A protein surface rich in charged side chains is a demanding place to bind. Each charge buried by a partner gives up water and needs a salt bridge or hydrogen bond in return, while nearby nonpolar patches call for a close steric fit. The site considered here, on a bacterial quercetin 2,3-dioxygenase C-terminal cupin domain-containing protein, poses both problems: its strands and loops mix acidic and basic residues with valines and glycines. The binder is an antibody Fv. All structures are predictions, and every effect on binding is computed from them rather than measured.

The target sequence is: MVPDREGIAPRYEQKTFPDADKRGRLRLVGSSDGRDGSVVIHQDVELFAAILNAGEQVTLPLSTGRKAWLQVVRGTVAMNGQELDVGDGAAIEGEPTLTATAKVDGTEILVFDLP

The starting Fv is: VH: DVQLQESGPSLVKPSQTLSLTCSVTGDSVKNRGWSWIRKFPGNRLEYMGYVAINGLPFYNPSLKSRISITRDTSKNQYYLDLNSVTTEDTATYYCANKTGDYWGQGTLVTVSA VL: DIVLTQSPATLSVTPGNSVSLSCRASQSIIPFLHWYQQKSHESPRLLIKYASTRLSGIPSRFSGSGSGTDFTLSINSVETEDFGMYFCQQAEDRLKTFGGGTKLEIK

Co-folded model of the target and the binder:
Amino acid sequence: MVPDREGIAPRYEQKTFPDADKRGRLRLVGSSDGRDGSVVIHQDVELFAAILNAGEQVTLPLSTGRKAWLQVVRGTVAMNGQELDVGDGAAIEGEPTLTATAKVDGTEILVFDLP
Amino acid sequence: DVQLQESGPSLVKPSQTLSLTCSVTGDSVKNRGWSWIRKFPGNRLEYMGYVAINGLPFYNPSLKSRISITRDTSKNQYYLDLNSVTTEDTATYYCANKTGDYWGQGTLVTVSA
Amino acid sequence: DIVLTQSPATLSVTPGNSVSLSCRASQSIIPFLHWYQQKSHESPRLLIKYASTRLSGIPSRFSGSGSGTDFTLSINSVETEDFGMYFCQQAEDRLKTFGGGTKLEIK
């Protein structure tokens, strides 16, 4: 199941997060309690956004039993050795870390931390 | 070294379903997204759609009611089905990976009575 | 839909001369534009990704540039094997539309 089909991504876009906050890192933009200025999501989900230039890498540590989903909004990433292009998404589960490396400047991704 | 090869009929009658197969070697079909593109007489290219790395399709809205793109990871193949064809669907059909690095040789499909 | 307009439709050139092919997008898409070459009876060949990144094995006489909505493929000192069709393709969104093409032919 693709997480953005649950309507979480449209709720994120209802609140402006400056590009500078997302540059080169995973910025928390949605959470169950609204921490760090994130949008409140009424599910057990954390949502992160990043804008990356070519060669920049981000990581998300995963707690035991949790899954992650990466969605490419623009550009291209390599995620744990798998190339993902605009519109692609992929799941990570049973691994300690999601790692994503952008292949083109201006790449934008969303990362979901899921139960 | 990824290679793609289209196969299927070269002649299809109007109102029938055009069914094509793309056979992939040099990588597992589950590791990438895969597209179908066609070139009409007169050299116009149309992006038809893809099956994404997670197995979900995306279709050009102009074809959405008629098109299906699926894959079979056990055969390392992916497929195009285009329903209710007319002579306007006469084209050379290409399979390609989603990022455009690898293309098949193309197969001409003529839609004619 | 993002529309790509290529010009000119046909470009006649004497080998040894240089040319520029234009692709204009209906909205800003930089750098998400690719250039393909297609010779008669061949499949398209990816030359340039992301406006300016030449693929391995593509001769250095090919180069790409872009600004806002305007993109250019330049061929310095055209060779006889360069004649054929050239297409741009946008990769800004999932519907990866193509331009109408430019035919490069011998003058």
């Amino acid at each position: 199941m693709v997480p953005d089909r649950e309507g979480i991504a449209p709720r994120y876009e209802q609140k402006t997060f400056p590009d500078a906050d997302k540059r080169g890192r995973l910025r928390l933009v949605g959470s169950s309690d609204g921490r760090d200025g994130s949008v409140v999501i009424h599910q057990d989900v954390e949502l992160f956004a990043a804008i990356l230039n070519a060669g920049e890498q981000v990581t998300l540590p995963l707690s035991t039993g949790r899954k992650a989903w990466l969605q490419v909004v623009r550009g291209t990433v390599a995620m744990n050795g798998q190339e993902l292009d605009v519109g692609d998404g992929a799941a990570i589960e049973g691994e300690p870390t999601l790692t994503a490396t952008a292949k083109v400047d201006g790449t934008e991704i969303l990362v979901f931390d899921l139960p | 070294d990824v290679q793609l090869q289209e196969s299927g009929p070269s002649l299809v009658k109007p109102s029938q379903t055009l069914s094509l197969t793309c056979s992939v070697t040099g990588d597992s079909v589950k590791n990438r997204g895969w597209s179908w593109i066609r070139k009409f007489p007169g050299n116009r290219l149309e992006y038809m759609g893809y099956v994404a790395i997670n197995g979900l399709p995306f279709y050009n809205p102009s074809l959405k009611s008629r098109i299906s793109i699926t894959r079979d990871t056990s055969k390392n193949q992916y497929y195009l089905d285009l329903n209710s064809v007319t002579t306007e669907d006469t084209a050379t059909y290409y399979c390609a990976n989603k990022t455009g690095d690898y293309w098949g040789q193309g197969t001409l499909v003529t839609v004619s009575a | 839909d993002i529309v790509l307009t290529q010009s000119p439709a046909t470009l006649s050139v004497t080998p040894g001369n240089s040319v520029s092919l234009s692709c204009r997008a209906s909205q800003s898409i930089i750098p998400f534009l690719h250039w393909y070459q297609q010779k008669s009876h061949e499949s398209p060949r990816l030359l340039i990704k992301y406006a300016s990144t030449r693929l391995s094995g593509i001769p250095s006489r090919f180069s790409g540039s872009g600004s806002g909505t305007d993109f250019t493929l330049s061929i310095n000192s055209v060779e006889t094997e360069d004649f054929g069709m050239y297409f741009c393709q946008q990769a800004e969104d999932r519907l990866k539309t193509f331009g109408g093409g430019t035919k490069l032919e011998i003058k």

Heavy-chain residues carry the prefix H:, light-chain residues carry L:, and target residues have no prefix. Numbering is sequential along each chain and follows no antibody scheme.

In the starting model, H:K98 in CDR-H3 forms salt bridges with D85 and D88 and hydrogen-bonds to the backbone of V86. D85 also pairs with L:K96 and lies against H:T99, while H:I53 rests on Q82 and L:R94 on G87. Elsewhere, L:E92 pairs with R74, L:F32 covers R74 and G75, and L:Y50 hydrogen-bonds to T76 and leans on V104. This design is the first lead.

Round 1 changes N to T at position H:31 (CDR-H1), I to R at position H:53 (CDR-H2) and F to I at position L:32 (CDR-L1). Predicted affinity decreases. The variant has no reliable docked model, so its contacts are unknown. H:N31 has no stable contact to lose, but the other substitutions put a charge where isoleucine meets Q82 and remove the flat ring from R74 and G75. Either could be costly, and the starting design remains the current lead.

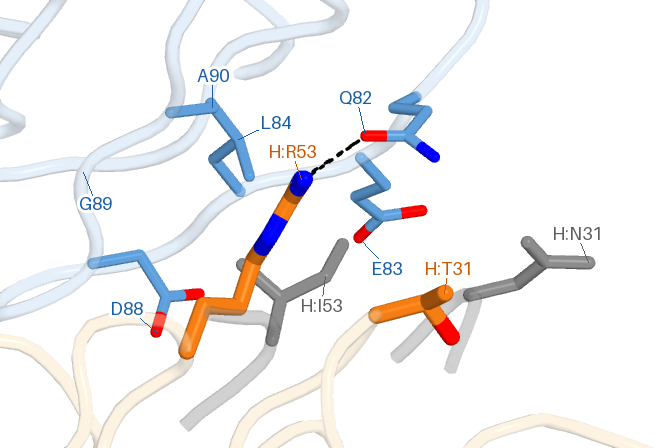
I to R at H:53 and N to T at H:31 are shown with target residues including Q82, E83 and L84, with old side chains gray, new ones orange and the target's residues blue. Here and below, any dashes link polar atoms that lie close in one sampled model; a bond that most other predictions lack is treated as absent in the text.

Round 2 changes R to K at position H:32 (CDR-H1) and D to T at position H:101 (CDR-H3). The pair is computed to be favorable. Neither position holds a steady contact before or after, although L:R94 newly settles against V86. The contacts offer little explanation, and any effect on loop shape is conjecture. Both substitutions enter the current lead.

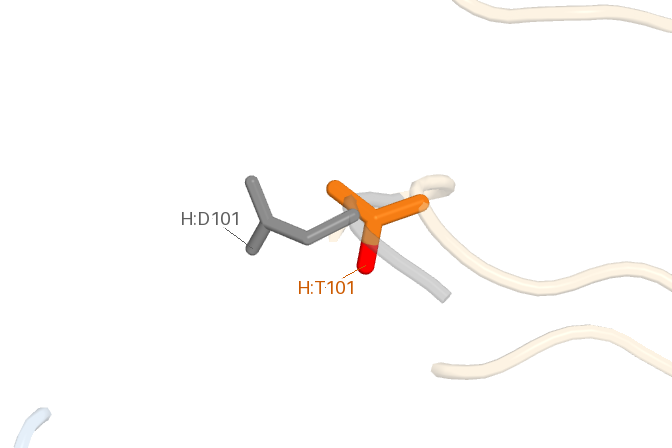
D to T at H:101 is shown, with no target residue near enough to draw.

Round 3 changes I to D at position L:30 (CDR-L1) and E to L at position L:92 (CDR-L3). The result is a poorer predicted binder. Position L:30 stays out of steady contact, while leucine gives up the glutamate's salt bridge to R74 and only grazes V73, R74 and V86. Losing an ion pair without a replacement is a plausible cost in this setting. Neither substitution is kept.

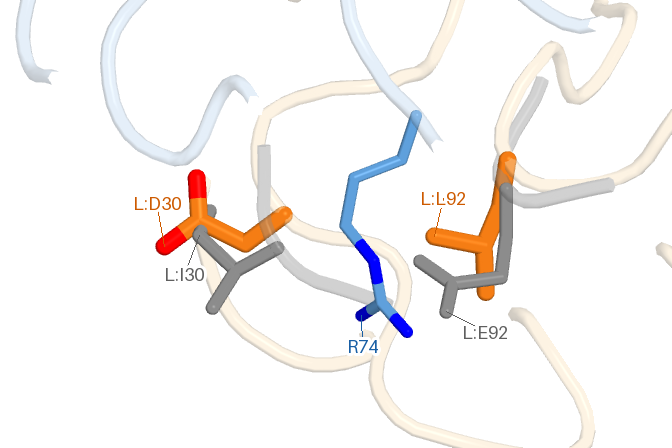
E to L at L:92 and I to D at L:30 are shown with R74.

Round 4 changes F to W at position L:32 and D to L at position L:93 (CDR-L3). Predicted affinity decreases sharply, and the complex cannot be modelled with confidence. In the current lead, L:F32 fits against R74, G75, V104 and G106, whereas L:D93 merely brushes V86. The larger indole may overfill that space, although the lost aspartate could also matter. The lead is unchanged.

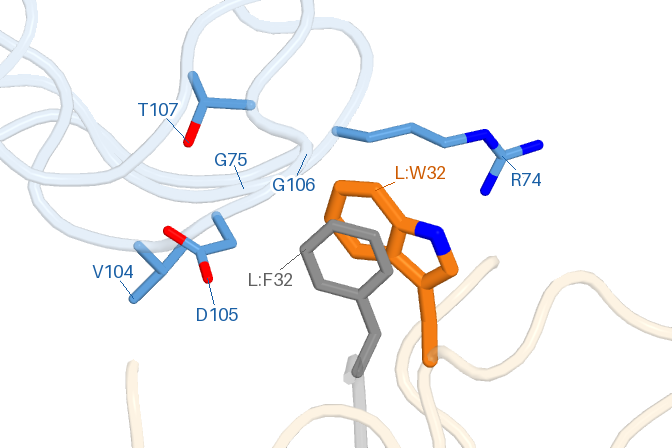
F to W at L:32 is shown with target residues including R74, G75, V104 and G106.

Round 5 changes F to Y at position H:58 (CDR-H2), I to D at position L:30 and E to L at position L:92. This combination is computed to be unfavorable. As in round 3, the R74 salt bridge gives way to glancing leucine contacts. Neither ring at H:58 steadily reaches the target, and the added hydroxyl does not rescue the light-chain pair. The variant is set aside.

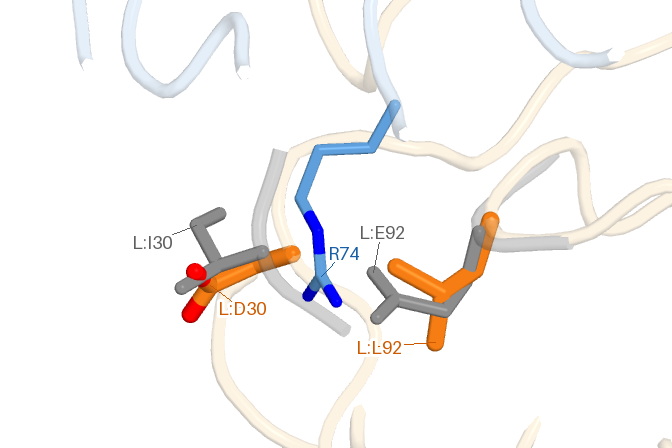
R74 is drawn with E to L at L:92 and I to D at L:30.

Round 6 changes Y to N at position H:50 (CDR-H2) and Y to F at position L:50 (CDR-L2). The variant is a much poorer predicted binder, with no dependable pose. Phenylalanine cannot make the L:Y50 hydrogen bond to T76. Asparagine removes a large ring that skims V86 and G87 and may help support the binding surface. These effects cannot be separated here, and the current lead stands.

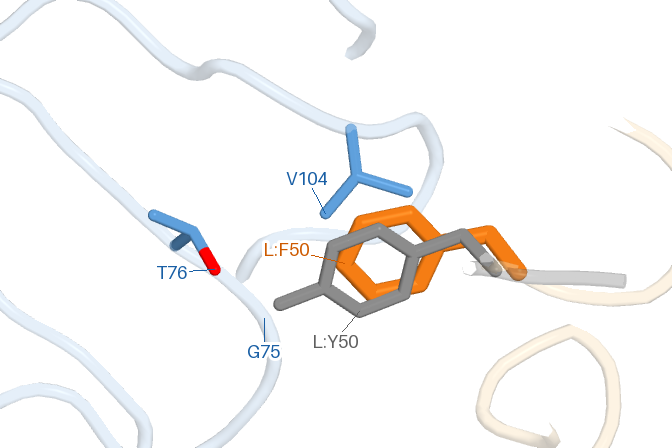
Y to F at L:50 is shown with G75, T76 and V104.

Round 7 changes I to D at position L:30 and Y to G at position L:50. Predicted affinity increases. L:D30 now makes a backbone hydrogen bond with R74, while glycine gives up the bond to T76 and scarcely reaches V104. The heavy chain also engages E83: H:N31 bonds to it backbone to backbone, H:K32 lies against it, and H:N97 adds a hydrogen bond. In exchange, H:K98 loses its salt bridge to D85, H:I53 leaves D88 and L:R94 leaves V86.

Removing the ring may let the Fv settle differently, although neither substitution is isolated. The T76 bond is evidently dispensable in this model, which casts more suspicion on H:N50 in round 6. Both substitutions join the current lead.

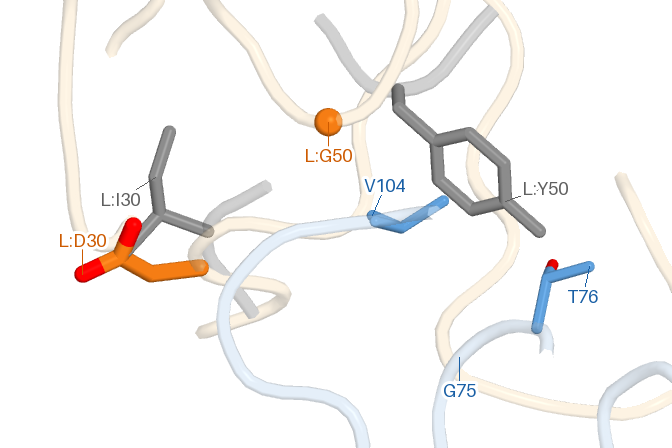
Y to G at L:50 and I to D at L:30 are shown with G75, T76 and V104.

Round 8 changes G to E at position H:33 (CDR-H1) and A to V at position H:52 (CDR-H2). The pair is computed to be strongly unfavorable and yields no trustworthy pose. The original small residues just reach E83 and D88, respectively. Added bulk may crowd this region, and a new carboxylate beside E83 would be expected to repel it. Both are discarded.

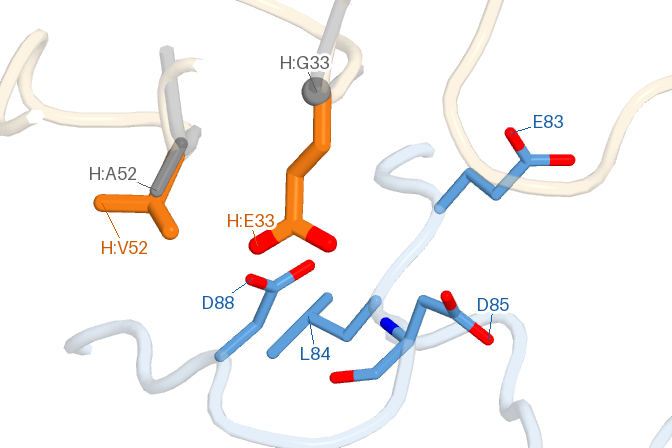
G to E at H:33 and A to V at H:52 are overlaid on the earlier design's pose, with E83, L84, D85 and D88.

Round 9 changes A to Q at position L:91 (CDR-L3) and E to L at position L:92. This variant is a better predicted binder. Glutamine extends alanine's light touch on V86 to D85, and leucine again trades the R74 salt bridge for slight contact with R74 and V86. L:D30 loses its bond to R74, but H:K98 regains D85, H:I53 returns to D88 and L:P31 meets D105.

The same leucine accompanies losses in rounds 3 and 5, so its effect appears to depend on its surroundings. Here the restored pairing with D85 may outweigh what is lost at R74. The variant becomes the current lead.

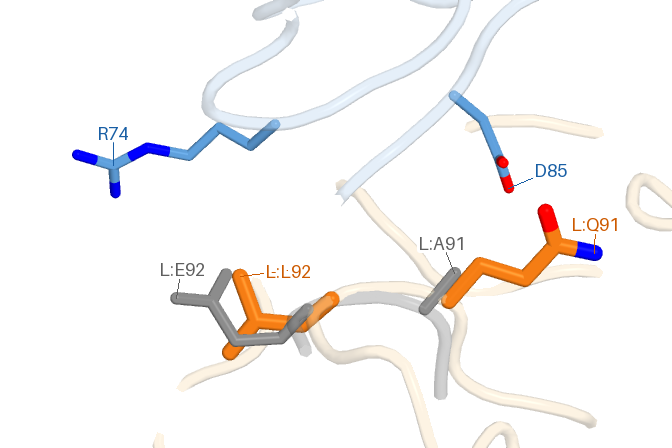
E to L at L:92 and A to Q at L:91 are shown with R74 and D85.

Round 10 changes T to D at position H:99 (CDR-H3) and L to D at position L:92. A large decrease in predicted affinity follows, and no convincing complex emerges. In the current lead, H:T99 hydrogen-bonds to E83 and sits against both E83 and D85. An aspartate there would face like charges, a likelier problem than an acid at L:92, where glutamate has already paired with R74. Neither is carried forward.

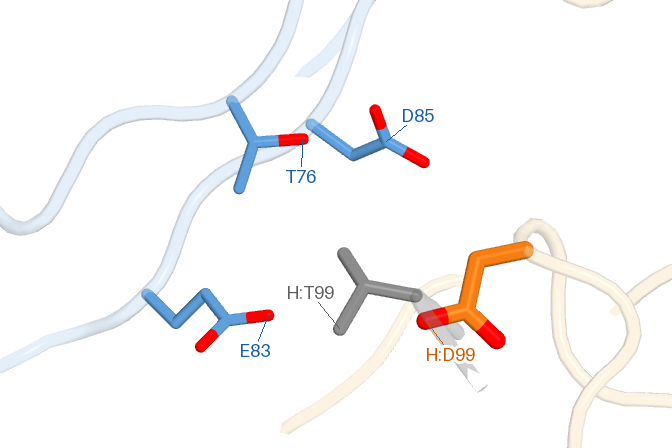
T to D at H:99 is shown with T76, E83 and D85.

Round 11 changes N to S at position H:54 (CDR-H2), F to Y at position H:58 and Q to A at position L:91. The set is computed to be favorable. Position H:54 stays clear of the target, H:Y58 comes just within reach of D88, and the restored alanine keeps only a faint contact with V86. The clearer changes occur nearby: H:Y50 now lies against D88 and hydrogen-bonds to it, while H:I53 shifts from D88 to L84. Giving the carboxylate a polar partner and the isoleucine a nonpolar one plausibly explains the gain, though no single substitution can claim it. All three pass into the current lead.

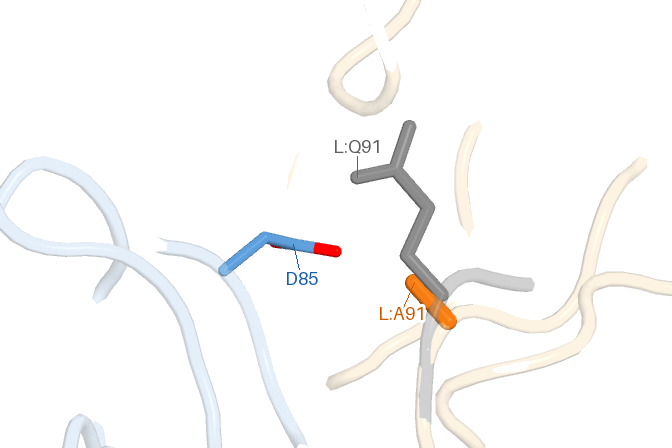
Q to A at L:91 is shown with D85.

Round 12 changes L to S at position L:92 and R to K at position L:94 (CDR-L3). Predicted affinity decreases substantially. Serine skims R74 and V86 much as leucine does. Lysine still rests on G87 but lacks the arginine's hydrogen bond to that backbone and its salt bridge to D88. H:Y50 also loses D88 and H:K98 loses its D85 salt bridge, while H:T99 gains contact with T76. The broad guanidinium group, able to bond in several directions, seems to do more here than supply charge. The lead is retained.

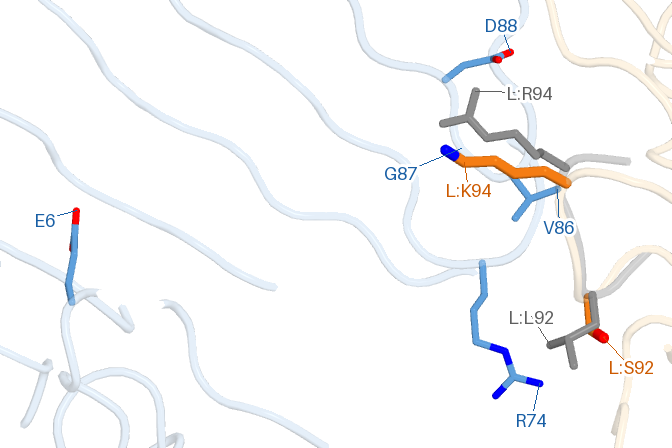
R to K at L:94 and L to S at L:92 are shown with target residues including R74, V86, G87 and D88.

Round 13 changes L to D at position H:56 (CDR-H2) and F to Y at position L:32. The result is a far poorer predicted binder. Aspartate loses the leucine's marginal contact with R5. Tyrosine stays on R74 and G75 and hydrogen-bonds to the G106 backbone, but no longer fits against V104 and G106; meanwhile L:L92 closes on R74. The new bond may not repay the lost packing, or the added acid may suit this acidic site poorly. Both substitutions are dropped.

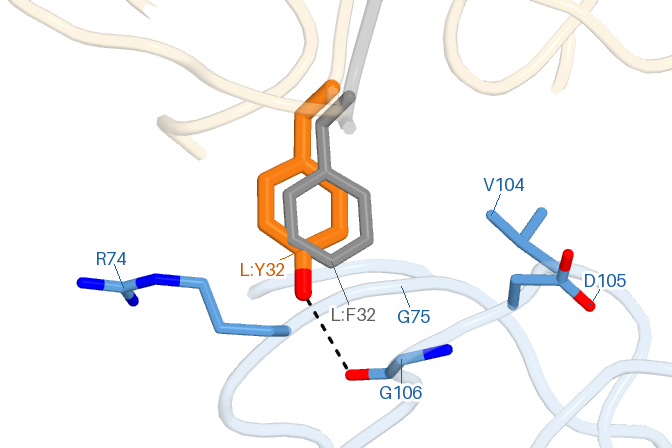
F to Y at L:32 is shown with R74, G75, V104, D105 and G106.

Round 14 changes N to L at position H:31 and D to W at position L:93. These substitutions are computed to be highly unfavorable, and the pose becomes uncertain. H:N31 bonds to E83 through its backbone and L:D93 hardly meets V86, so direct side-chain contacts do not explain the loss. Large nonpolar groups may disturb the loops. The current lead stays.

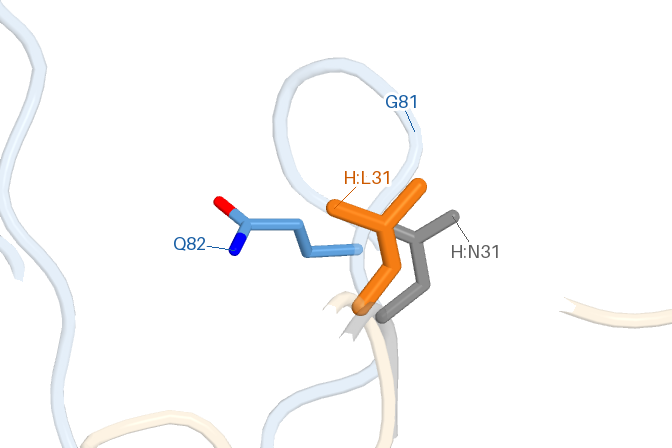
N to L at H:31 is overlaid on the earlier design's pose, with G81 and Q82.

Round 15 changes T to R at position H:99 and P to N at position L:31 (CDR-L1). Predicted affinity decreases steeply. Arginine lies against T76 and E83 and replaces the threonine's hydrogen bond to E83 with a salt bridge, but gives up D85. Asparagine bonds to the backbone of D105, which proline only brushes, and L:D30 pairs with R74. However, H:Y50 no longer packs against D88. The new polar bonds may fail to compensate for a poorer fit or for the loss of proline's rigidity, and neither substitution is kept.

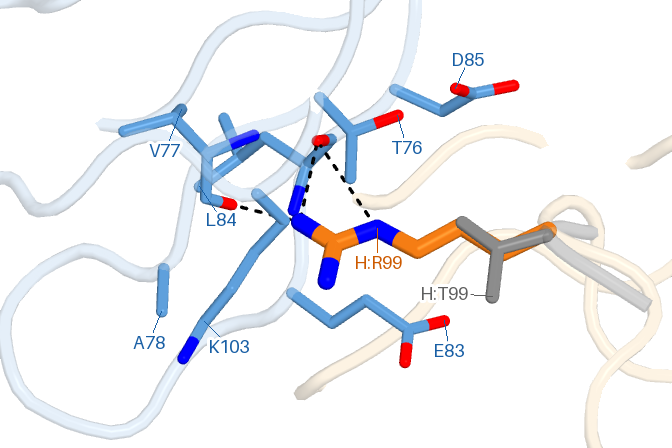
T to R at H:99 is shown with target residues including T76, E83 and D85.

The best design overall is the lead from round 11, a far better predicted binder than the start, with a confidently modelled interface. It differs from the start by H:K32, H:S54, H:Y58, H:T101, L:D30, L:G50 and L:L92.

Its sequence is: VH: DVQLQESGPSLVKPSQTLSLTCSVTGDSVKNKGWSWIRKFPGNRLEYMGYVAISGLPYYNPSLKSRISITRDTSKNQYYLDLNSVTTEDTATYYCANKTGTYWGQGTLVTVSA VL: DIVLTQSPATLSVTPGNSVSLSCRASQSIDPFLHWYQQKSHESPRLLIKGASTRLSGIPSRFSGSGSGTDFTLSINSVETEDFGMYFCQQALDRLKTFGGGTKLEIK

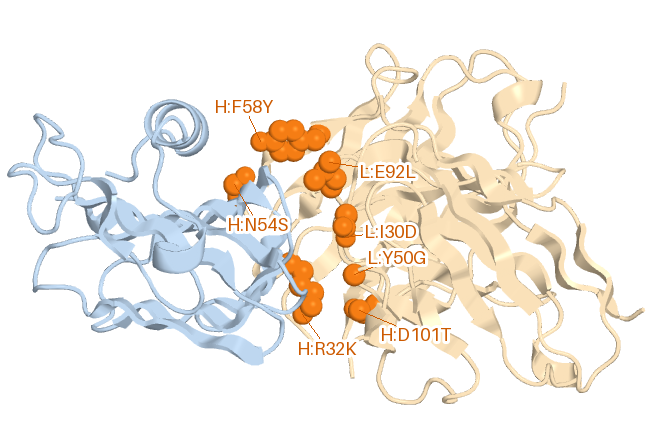
The whole final complex is shown with the target pale blue, the binder pale orange and the side chains that differ from the start as orange spheres.

For this target, the predictions favor positive charges and hydrogen-bond donors fitted closely to the stretch from E83 to D88. H:K98 bridges D85 and D88, L:K96 pairs with D85, and arginine at L:94 joins D88 to the G87 backbone. Tyrosine at H:50 bonds to D88, while E83 is held by H:N97, the small neutral H:T99, H:K32 and the backbone of H:N31. Around this polar center, the models favor isoleucine at H:53 against Q82 and L84, and phenylalanine at L:32 against R74, G75, V104 and G106. The framework residue L:K49 bonds to the K103 backbone, and glycine suffices at L:50.

The predictions argue against acids facing the acidic stretch, extra bulk at H:33, H:52 and H:99, large nonpolar residues at H:31 and L:93, and replacement of L:F32, H:Y50 or L:R94. Because these changes are all tested in combination, each caution remains an inference. The recurring pattern is that a well-fitted network around E83, D85 and D88 counts for more in the predictions than added bonds at the edge of the site.